# Meeting a Tryptophan: Building a Binder for a Flavobacterium Lipoprotein

An exposed tryptophan is the landmark of this site. It is broad, flat and mostly greasy, yet its ring can still form one hydrogen bond. Around it lie a phenylalanine, a tyrosine and several charged residues, so a binder here has to satisfy oil and charge side by side.

The target is a lipoprotein from Flavobacterium, and the sequence shown may be only one domain of it. The binder is a small helical protein of 77 residues. Every structure and every verdict on binding below is computed by a structure prediction model; nothing has been measured in an assay.

Target: MKTTLKFFLFFLFIINYGCNNDEGILCFTEPAPYSFELVDKTTGKNLLTNGTFKSTDIVVKDLDDSSKNVKFDIISENNLNVIRFGYIGWETENINYSVSIHGKNIYDFHVKATRVNNKCSYTEYKDFKIGNAAYEFDKTNGVYKIFVDPKI

Starting design: QLQRIFQQMPRGQILNPEQRRQFVQELRQLLQRIPQRRSQARQLVRQIIRALESGTVRVTPTQAQRILRIVEFILDR

The two are predicted to dock like this:
Amino acid sequence: MKTTLKFFLFFLFIINYGCNNDEGILCFTEPAPYSFELVDKTTGKNLLTNGTFKSTDIVVKDLDDSSKNVKFDIISENNLNVIRFGYIGWETENINYSVSIHGKNIYDFHVKATRVNNKCSYTEYKDFKIGNAAYEFDKTNGVYKIFVDPKI
Amino acid sequence: QLQRIFQQMPRGQILNPEQRRQFVQELRQLLQRIPQRRSQARQLVRQIIRALESGTVRVTPTQAQRILRIVEFILDR
Repeated sequence: MKTTLKFFLFFLFIINYGCNNDEGILCFTEPAPYSFELVDKTTGKNLLTNGTFKSTDIVVKDLDDSSKNVKFDIISENNLNVIRFGYIGWETENINYSVSIHGKNIYDFHVKATRVNNKCSYTEYKDFKIGNAAYEFDKTNGVYKIFVDPKI
Repeated sequence: QLQRIFQQMPRGQILNPEQRRQFVQELRQLLQRIPQRRSQARQLVRQIIRALESGTVRVTPTQAQRILRIVEFILDR
């Protein structure tokens, strides 16, 4: 239960920080971002920062909505370019995204988001999953490293 | 524009009645641009508007700017 406890403590901090009787309308938090770094599976180098792939080569499709294009951001974190989804969970929704470069799937991203709107407003996440790629989560910066074969 | 006015105010200053009315008017215009299918986002904005219209909630420029930023993120989706 360590993952659940860490997640629970994070929500408790946010709720306590923003909640009291005089701040009822301001007892809300924005959804947490999901950030992904594409790294060479052999060297660990960032494939967007080193120019192996261009940001414009990235296509994100919603597998649950007729493969509709999904908006995403490219953000520089510590001089490393990452893919960021900062808007998941303003509604209760199930995320099922395919991330592709040059027409080839790099990874799938799944998460279920529940927007709670009672006395306070916030988003809960569950069932996070990465498909079609090995990954690791970097707790230091909150980024998922996706291990990629750069020859695609 | 309200964003610029709020940026220039002292952080601890409470919006006066005219600034509050202008802020509510802006929020109502933004609310109309949020699609009806995004009912949970619309609910949050309506709750904020109702609280502001009640006259019982003090709002600083920092809180107003945060609210505007959040509504802009909602609209950007």

## The surface around W90

The tryptophan is W90 of the target. In the starting model, the binder lays two helices across the site. From helix 3, Q40 and A41 meet target E91, while L44 and I48 lie against target F28. From helix 4, I70 and I74 cover W90. At the binder's C-terminal end, R77 pairs with target E93. Each variant below is compared with the template, meaning the best design so far.

## Helix 3 and helix 4 over F28 and W90

The first variant carries L44E, in the middle of helix 3. In the presence of L44E, binding to the target is predicted to be diminished. L44 rests on target F28 in the template, but the model finds no reliable placement for the variant, so E44 has no contacts to read. A likely cost is the loss of a greasy side chain facing an aromatic one. The template stays as it was.

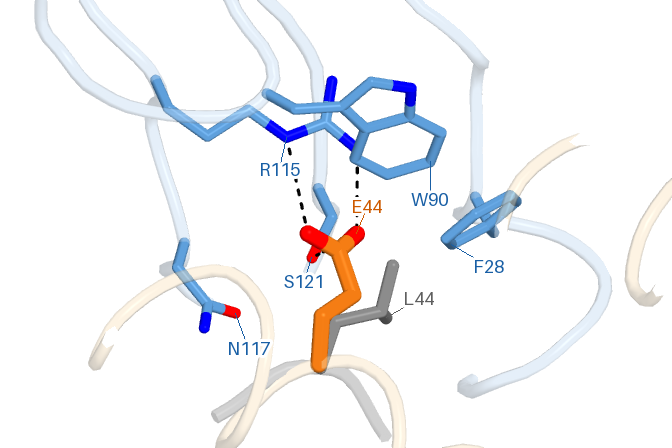
L44E, with the old side chain gray, the new one orange and target residues F28, W90, R115, N117 and S121 in blue. These views use one predicted model apiece and draw its polar contacts as dashes; the text goes by what most predictions agree on, which may be fewer bonds.

Next come two replacements together, Q40L on helix 3 and R77A at the C-terminal end. Q40L with R77A yields a binder that, compared to the template, is predicted to grip the target far less firmly. Q40 is richly bonded: its backbone hydrogen-bonds to E91, and its side chain bonds to T92 and to the backbone of T92 and R115. R77 packs on Y87 and forms a salt bridge with E93. Neither L nor A can replace those polar side-chain bonds, which probably matters, but the pair can't be separated. The template is kept.

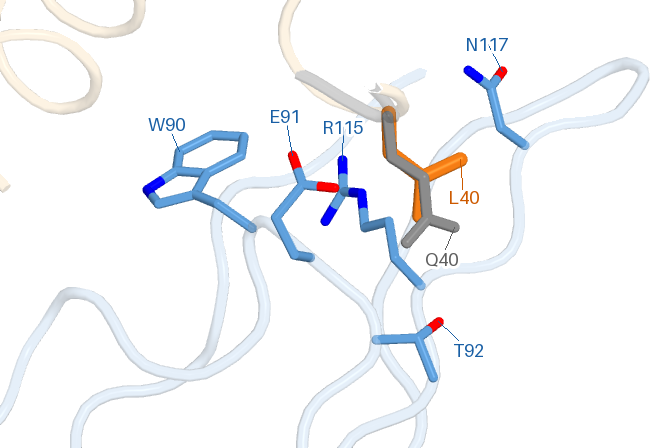
Q40L laid onto the earlier design's pose, near target residues W90, E91, T92, R115 and N117.

I74V trims one carbon from a side chain on helix 4. Carrying I74V, the binder is probably a weaker one than the template, according to the model. I74 packs on W90, and the shorter V likely covers less of that broad ring. No trustworthy pose emerges for V74, so this rests on size alone. The variant is set aside.

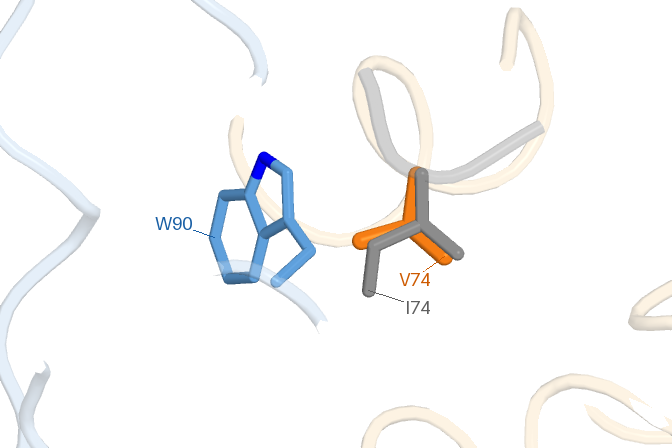
I74V beside target residue W90.

The same I74V returns with A51W, which puts a very large side chain near the end of helix 3. When A51W and I74V are introduced, the complex with the target is predicted to be weaker. In the template, A51 touches target I25 and I74 touches W90; the variant's own contacts remain unresolved. I74V alone already reads as a loss, so the share belonging to A51W is unknown. The template doesn't change.

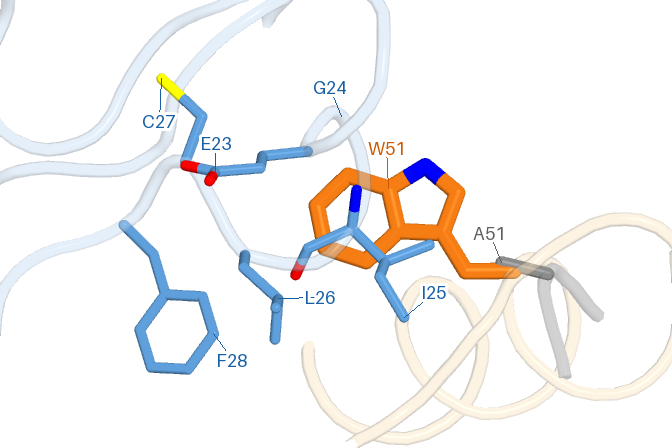
A51W laid onto the earlier design's pose, near target residues E23 to F28.

## The E91 edge and the neighboring loops

A41Q lengthens a small residue near the start of helix 3. If A41Q is introduced into the binder, binding to the target is expected to weaken greatly. A41 makes its contact through its backbone, which hydrogen-bonds to target E91. The longer Q may crowd that close approach, though without a dependable pose the idea can't be checked. A41 stays.

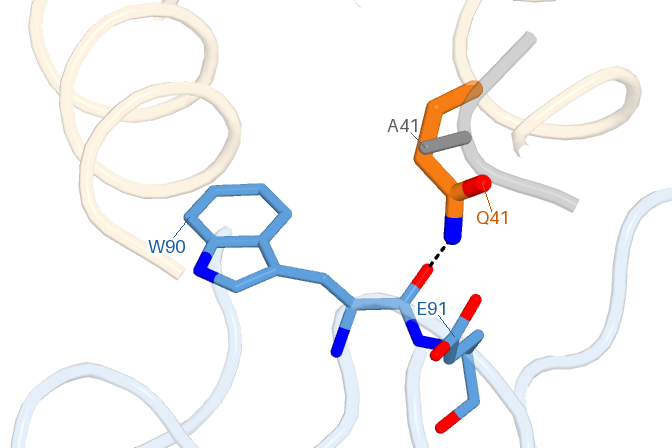
A41Q beside target residues W90 and E91.

V57I adds one carbon in the loop between helices 3 and 4. The complex between the target and the V57I variant is predicted to bind less tightly than the template. V57 packs on target I25, and I is just as greasy, so chemistry alone doesn't account for the drop. The modelled contacts don't explain it either, since the position of I57 is uncertain. V57 is retained.

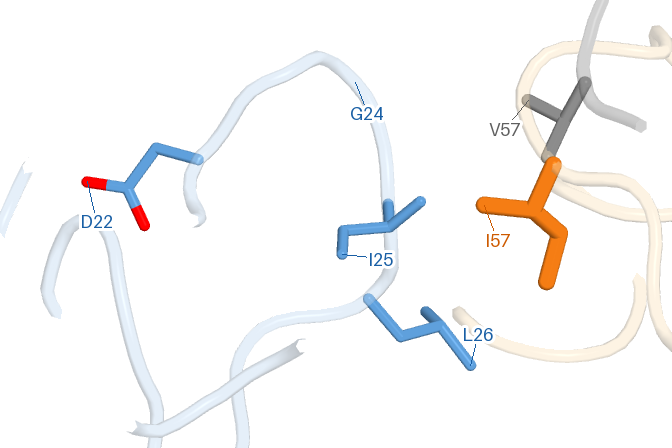
V57I near target residues D22, G24, I25 and L26.

R77E reverses the charge at the C-terminal end. In the presence of R77E, binding to the target appears diminished in the prediction. R77 packs on Y87 and forms a salt bridge with E93. An E here would set negative against negative, a plausible reason for the loss even though the model gives no firm position for E77. R77 remains in the template.

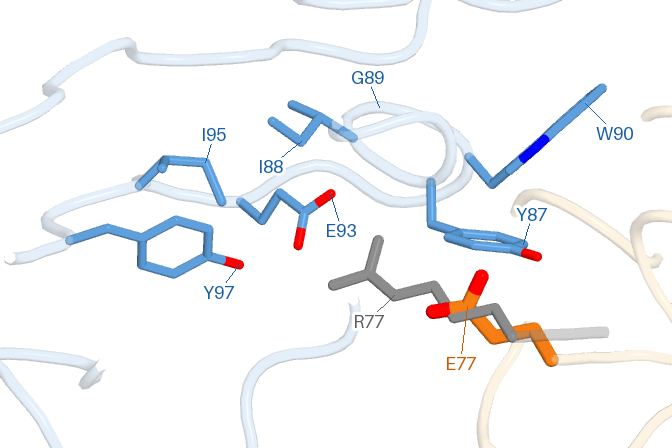
R77E near target residues Y87, I88, W90, E93 and Y97.

A41S adds a single hydroxyl at the position where Q was tried. A41S yields a binder that, compared to the template, is predicted to grip the target more firmly. The backbone hydrogen bond to E91 survives, and the S41 side chain adds a second one to the same residue. Nearby, L44 now reaches W90 as well as F28. S is small and polar, which probably suits this tight spot beside a charged residue. A41S is carried forward.

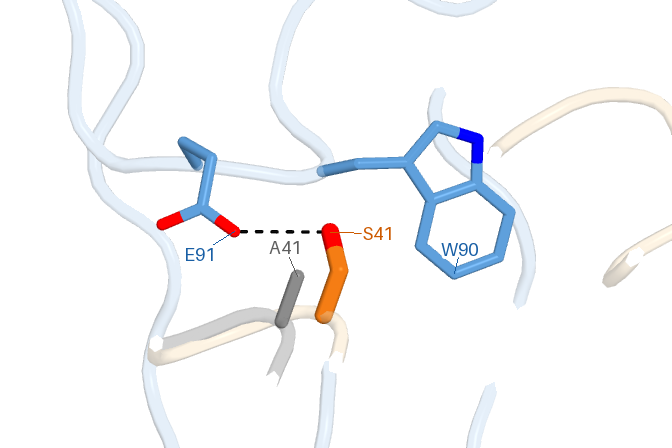
A41S beside target residues W90 and E91.

R66V swaps a long, charged side chain on helix 4 for a short, greasy one. Carrying R66V, the binder is probably no different from the template, by the model's estimate. In this comparison R66 packs on target Y17 and pairs with E30, while V66 merely comes near L12. The binder also shifts, and I70 loses contact with E30 and F73 with G86. Evidently the salt bridge to E30 isn't essential in the prediction, though the shift blurs the comparison. R66 stays.

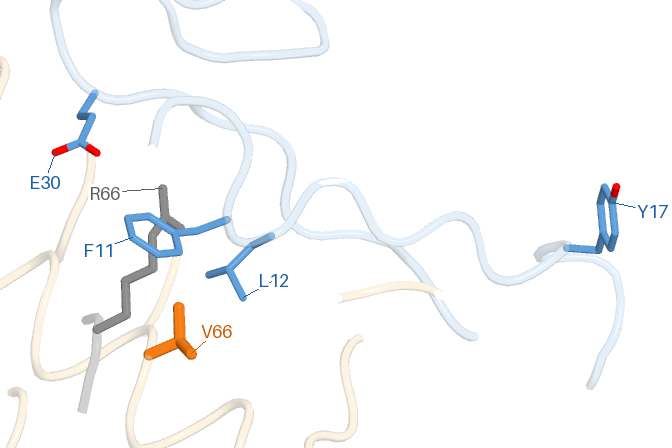
R66V near target residues F11, L12, Y17 and E30.

S39Y places a large aromatic residue at the start of helix 3. When S39Y is introduced, the complex with the target is predicted to be weaker. Both S39 and Y39 make only marginal contact with E91, so the added bulk wins nothing visible. Next door, Q40 no longer packs on R115, perhaps because the larger neighbor disturbs it. S39 is kept.

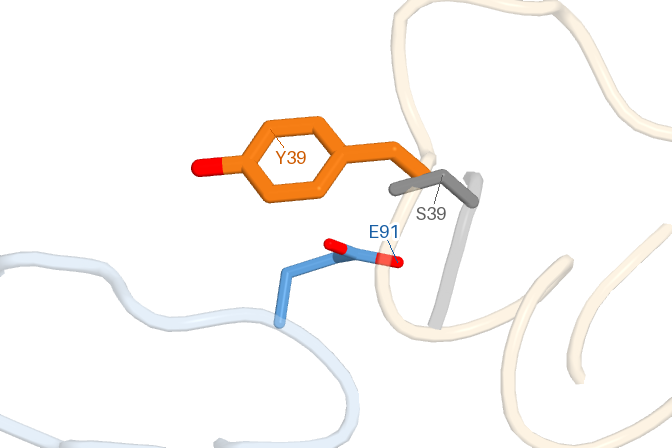
S39Y beside target residue E91.

## Helix 4 and helix 3 on either side of W90

F73T replaces a large aromatic residue on helix 4 with a small polar one. If F73T is introduced into the binder, binding to the target is predicted to improve. F73 packs on G86, Y87 and W90. T73 keeps the packing on Y87 and gains a hydrogen bond to W90, while R66 loses its salt bridge with E30. The new polar contact may be worth more than the greasy area given up. F73T joins A41S in the template.

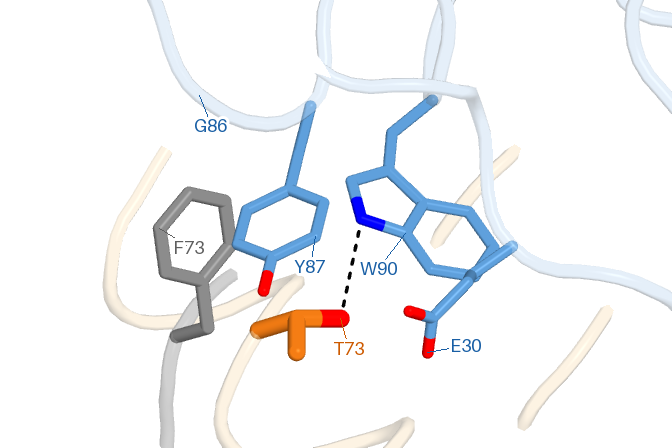
F73T near target residues E30, G86, Y87 and W90.

L44E is now tried again, in a template that carries S41 and T73. The complex between the target and the L44E variant is predicted to bind as tightly as the template. This time E44 has a clear position: it loses F28 but still packs on W90, forms a salt bridge with target R115 and hydrogen-bonds to S121. The polar gains probably offset the lost greasy contact. With no improvement, L44 is kept.

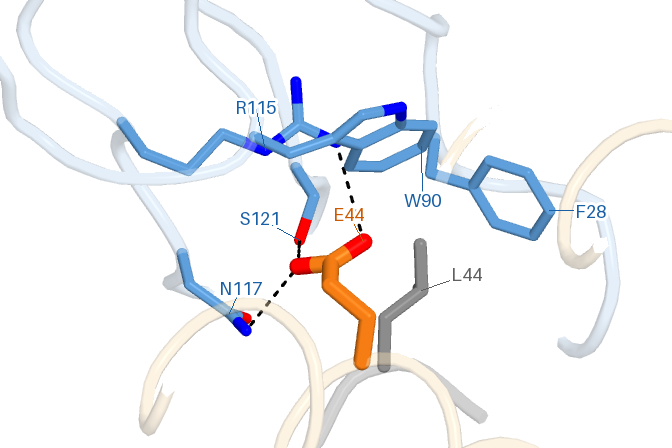
L44E near target residues F28, W90, R115, N117 and S121.

## From F28 to R115

Two replacements arrive together: Q47D on helix 3 and R66L on helix 4. In the presence of Q47D and R66L, binding to the target appears enhanced in the prediction. On their own, the direct contacts suggest the opposite. Q47 gives up a hydrogen bond to N117, and R66 gives up its packing on F28 and its bond to that residue's backbone; L66 has no lasting contact. But the binder shifts, and S41 gains a bond to the W90 backbone, T56 a backbone-to-backbone bond with G24, and V57 packing on G24. The gain may come from this resettling, and neither replacement can claim it alone. Both are carried forward.

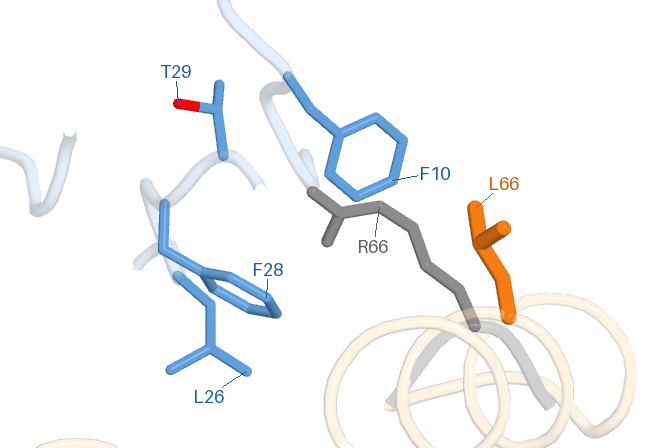
R66L near target residues F10, L26, F28 and T29.

In this new template, L44E is paired with Q3E on helix 1. Q3E with L44E yields a binder that, compared to the template, is predicted to grip the target much less firmly. Residue 3 makes no lasting contact before or after. E44 again finds W90, R115 and S121 but loses F28. The pose moves, undoing S41's bond to the W90 backbone, T56's bond to G24 and V71's packing on F28. Those losses plausibly outweigh the new salt bridge. The template stands.

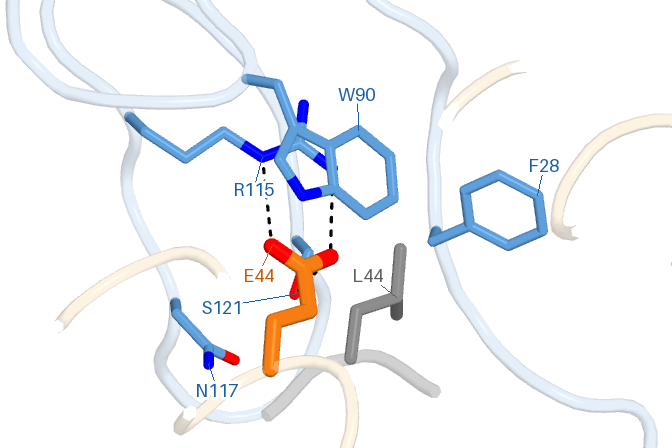
L44E, from the variant that also carries Q3E, near target residues F28, W90, R115, N117 and S121.

L44E alone in the same template separates the two. Carrying only L44E, the binder is probably much weaker than the template, the model suggests. So L44E is enough for a large predicted loss without Q3E. E44 bonds to R115 and S121 but packs on neither F28 nor W90. S41 again loses the W90 backbone, V71 loses F28, and T73 loses its bond to W90. A charged pair seems a poor trade for so much contact around the aromatics. L44 is retained.

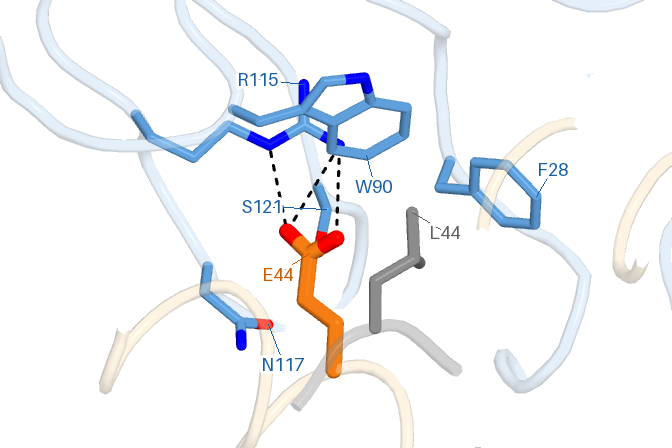
L44E as a single replacement, near target residues F28, W90, R115, N117 and S121.

Another variant joins L44E to L66R, which restores the original R on helix 4. When L44E and L66R are introduced, the complex with the target is predicted to be weaker. R66 recovers its bond to the F28 backbone, and E44 keeps W90, R115 and S121. Yet the pose shifts, and S41's bond to the W90 backbone, I48's packing on L26 and T56's bond to G24 all disappear. The recovered bond probably doesn't make up for them. Neither replacement is adopted.

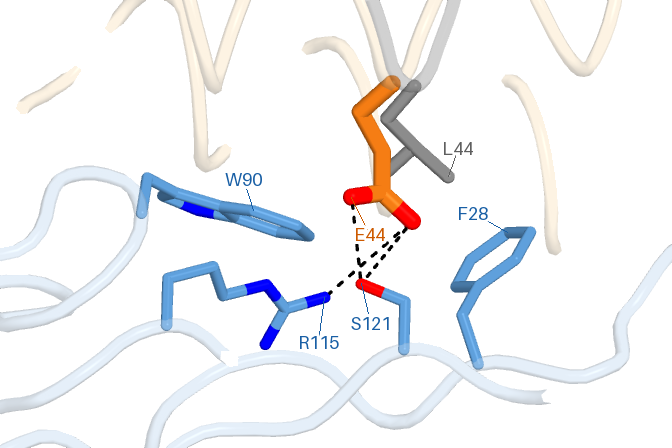
L44E, from the variant that also carries L66R, near target residues F28, W90, R115 and S121.

## Across the whole face, from E91 to Y97

S41V and I70L change one residue on each of the two main helices. If S41V and I70L are introduced into the binder, binding to the target is expected to weaken sharply. V41 packs on E91 but has none of S41's hydrogen bonds, and a V side chain can't form them. L70 keeps W90 but loses F28 and E30. Q40's backbone bond to E91 and T56's bond to G24 go too. The lost polar contacts are a likely factor, but the two replacements can't be ranked. The template is unchanged.

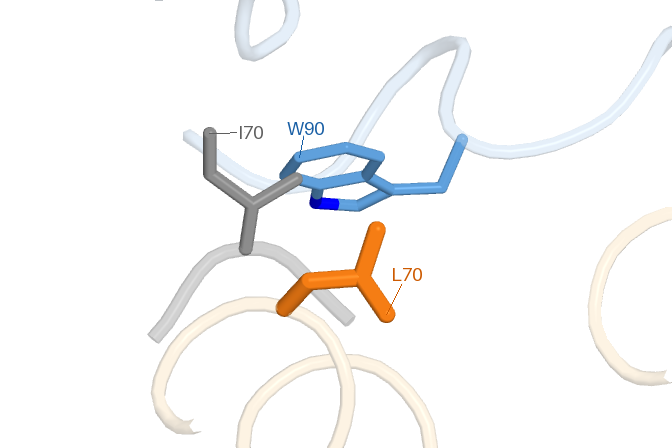
I70L beside target residue W90, with the old binder laid onto the new pose.

Q63Y on helix 4 is combined with R77K at the C-terminal end. The complex between the target and the variant with Q63Y and R77K is predicted to bind less tightly than the template. Residue 63 has no lasting contact in either model. K77 keeps Y87 and the salt bridge with E93 but loses I88 and the hydrogen bond to Y97. The same positive charge with fewer contacts may be part of the story, alongside a shift that costs S41 the W90 backbone and T56 its bond to G24. R77 and Q63 remain.

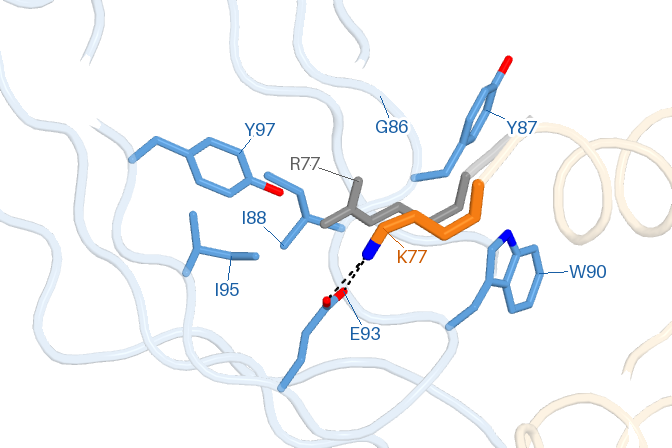
R77K near target residues Y87, I88, W90, E93 and Y97.

V71I adds one carbon on helix 4. In the presence of V71I, binding to the target appears unaffected in the prediction. Both V71 and I71 pack on F28, and this greasy spot probably accepts either size. The shifted pose does lose S41's bond to the W90 backbone, without a visible penalty overall. V71 stays.

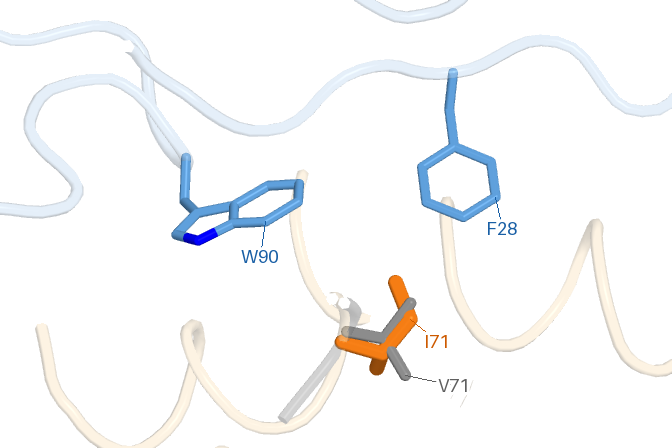
V71I near target residues F28 and W90.

## The assembled interface

The best design overall carries A41S, Q47D, R66L and F73T. It is predicted to bind far more strongly than the starting design, and its modelled interface is confident.

Final design: QLQRIFQQMPRGQILNPEQRRQFVQELRQLLQRIPQRRSQSRQLVRDIIRALESGTVRVTPTQAQLILRIVETILDR

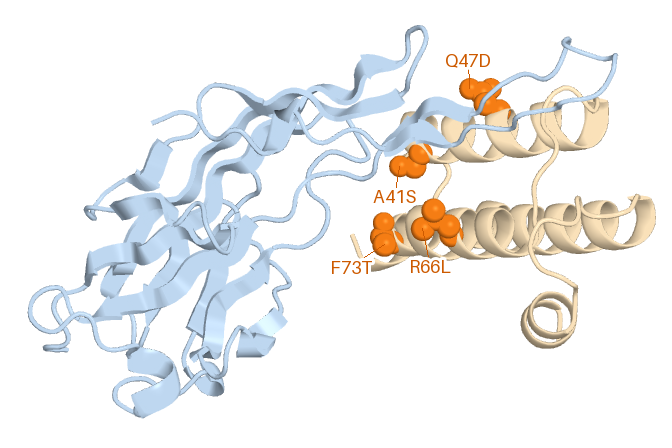
The whole final complex, with the target pale blue, the binder pale orange and the side chains that differ from the start shown as orange spheres.

## What this target wants from a binder

The predictions favor a greasy center with polar contacts at its edges. Over F28 and W90, they favor L at 44 and I at 74. L44E never improves on the template: it breaks even once and loses in every other setting, despite its salt bridge with R115. Trimming I74 to V is also predicted to cost binding. Position 71 is more forgiving, with V and I about equal. I70 touches both aromatics, but its one replacement came with S41V, so its importance is less certain.

Beside E91, position 41 favors a small side chain that can hydrogen-bond. S is predicted to beat A, and Q to be far worse than A; V also fares badly, though only alongside I70L. Q40 makes many polar contacts and is worth keeping, but its only test was shared with R77A. Bulk at 39 is best avoided. On the far side of W90, T at 73 is favored over F, consistent with its hydrogen bond to the ring.

At 77, the predictions favor R, which meets Y87, I88, E93 and Y97 together. A negative charge there is predicted to hurt; K and A also appear in weaker variants, each with a second replacement. In the loop, V57 is favored over I for reasons the contacts don't show. Position 66 doesn't seem to need its original positive charge, since V does about as well as R, and L belongs to the best design, though its benefit can't be separated from that of Q47D.

The broader lesson is to judge a new contact by what the rest of the interface gives up for it. Here, a new salt bridge often comes with lost contacts around W90 and F28, and the predictions seldom favor that exchange.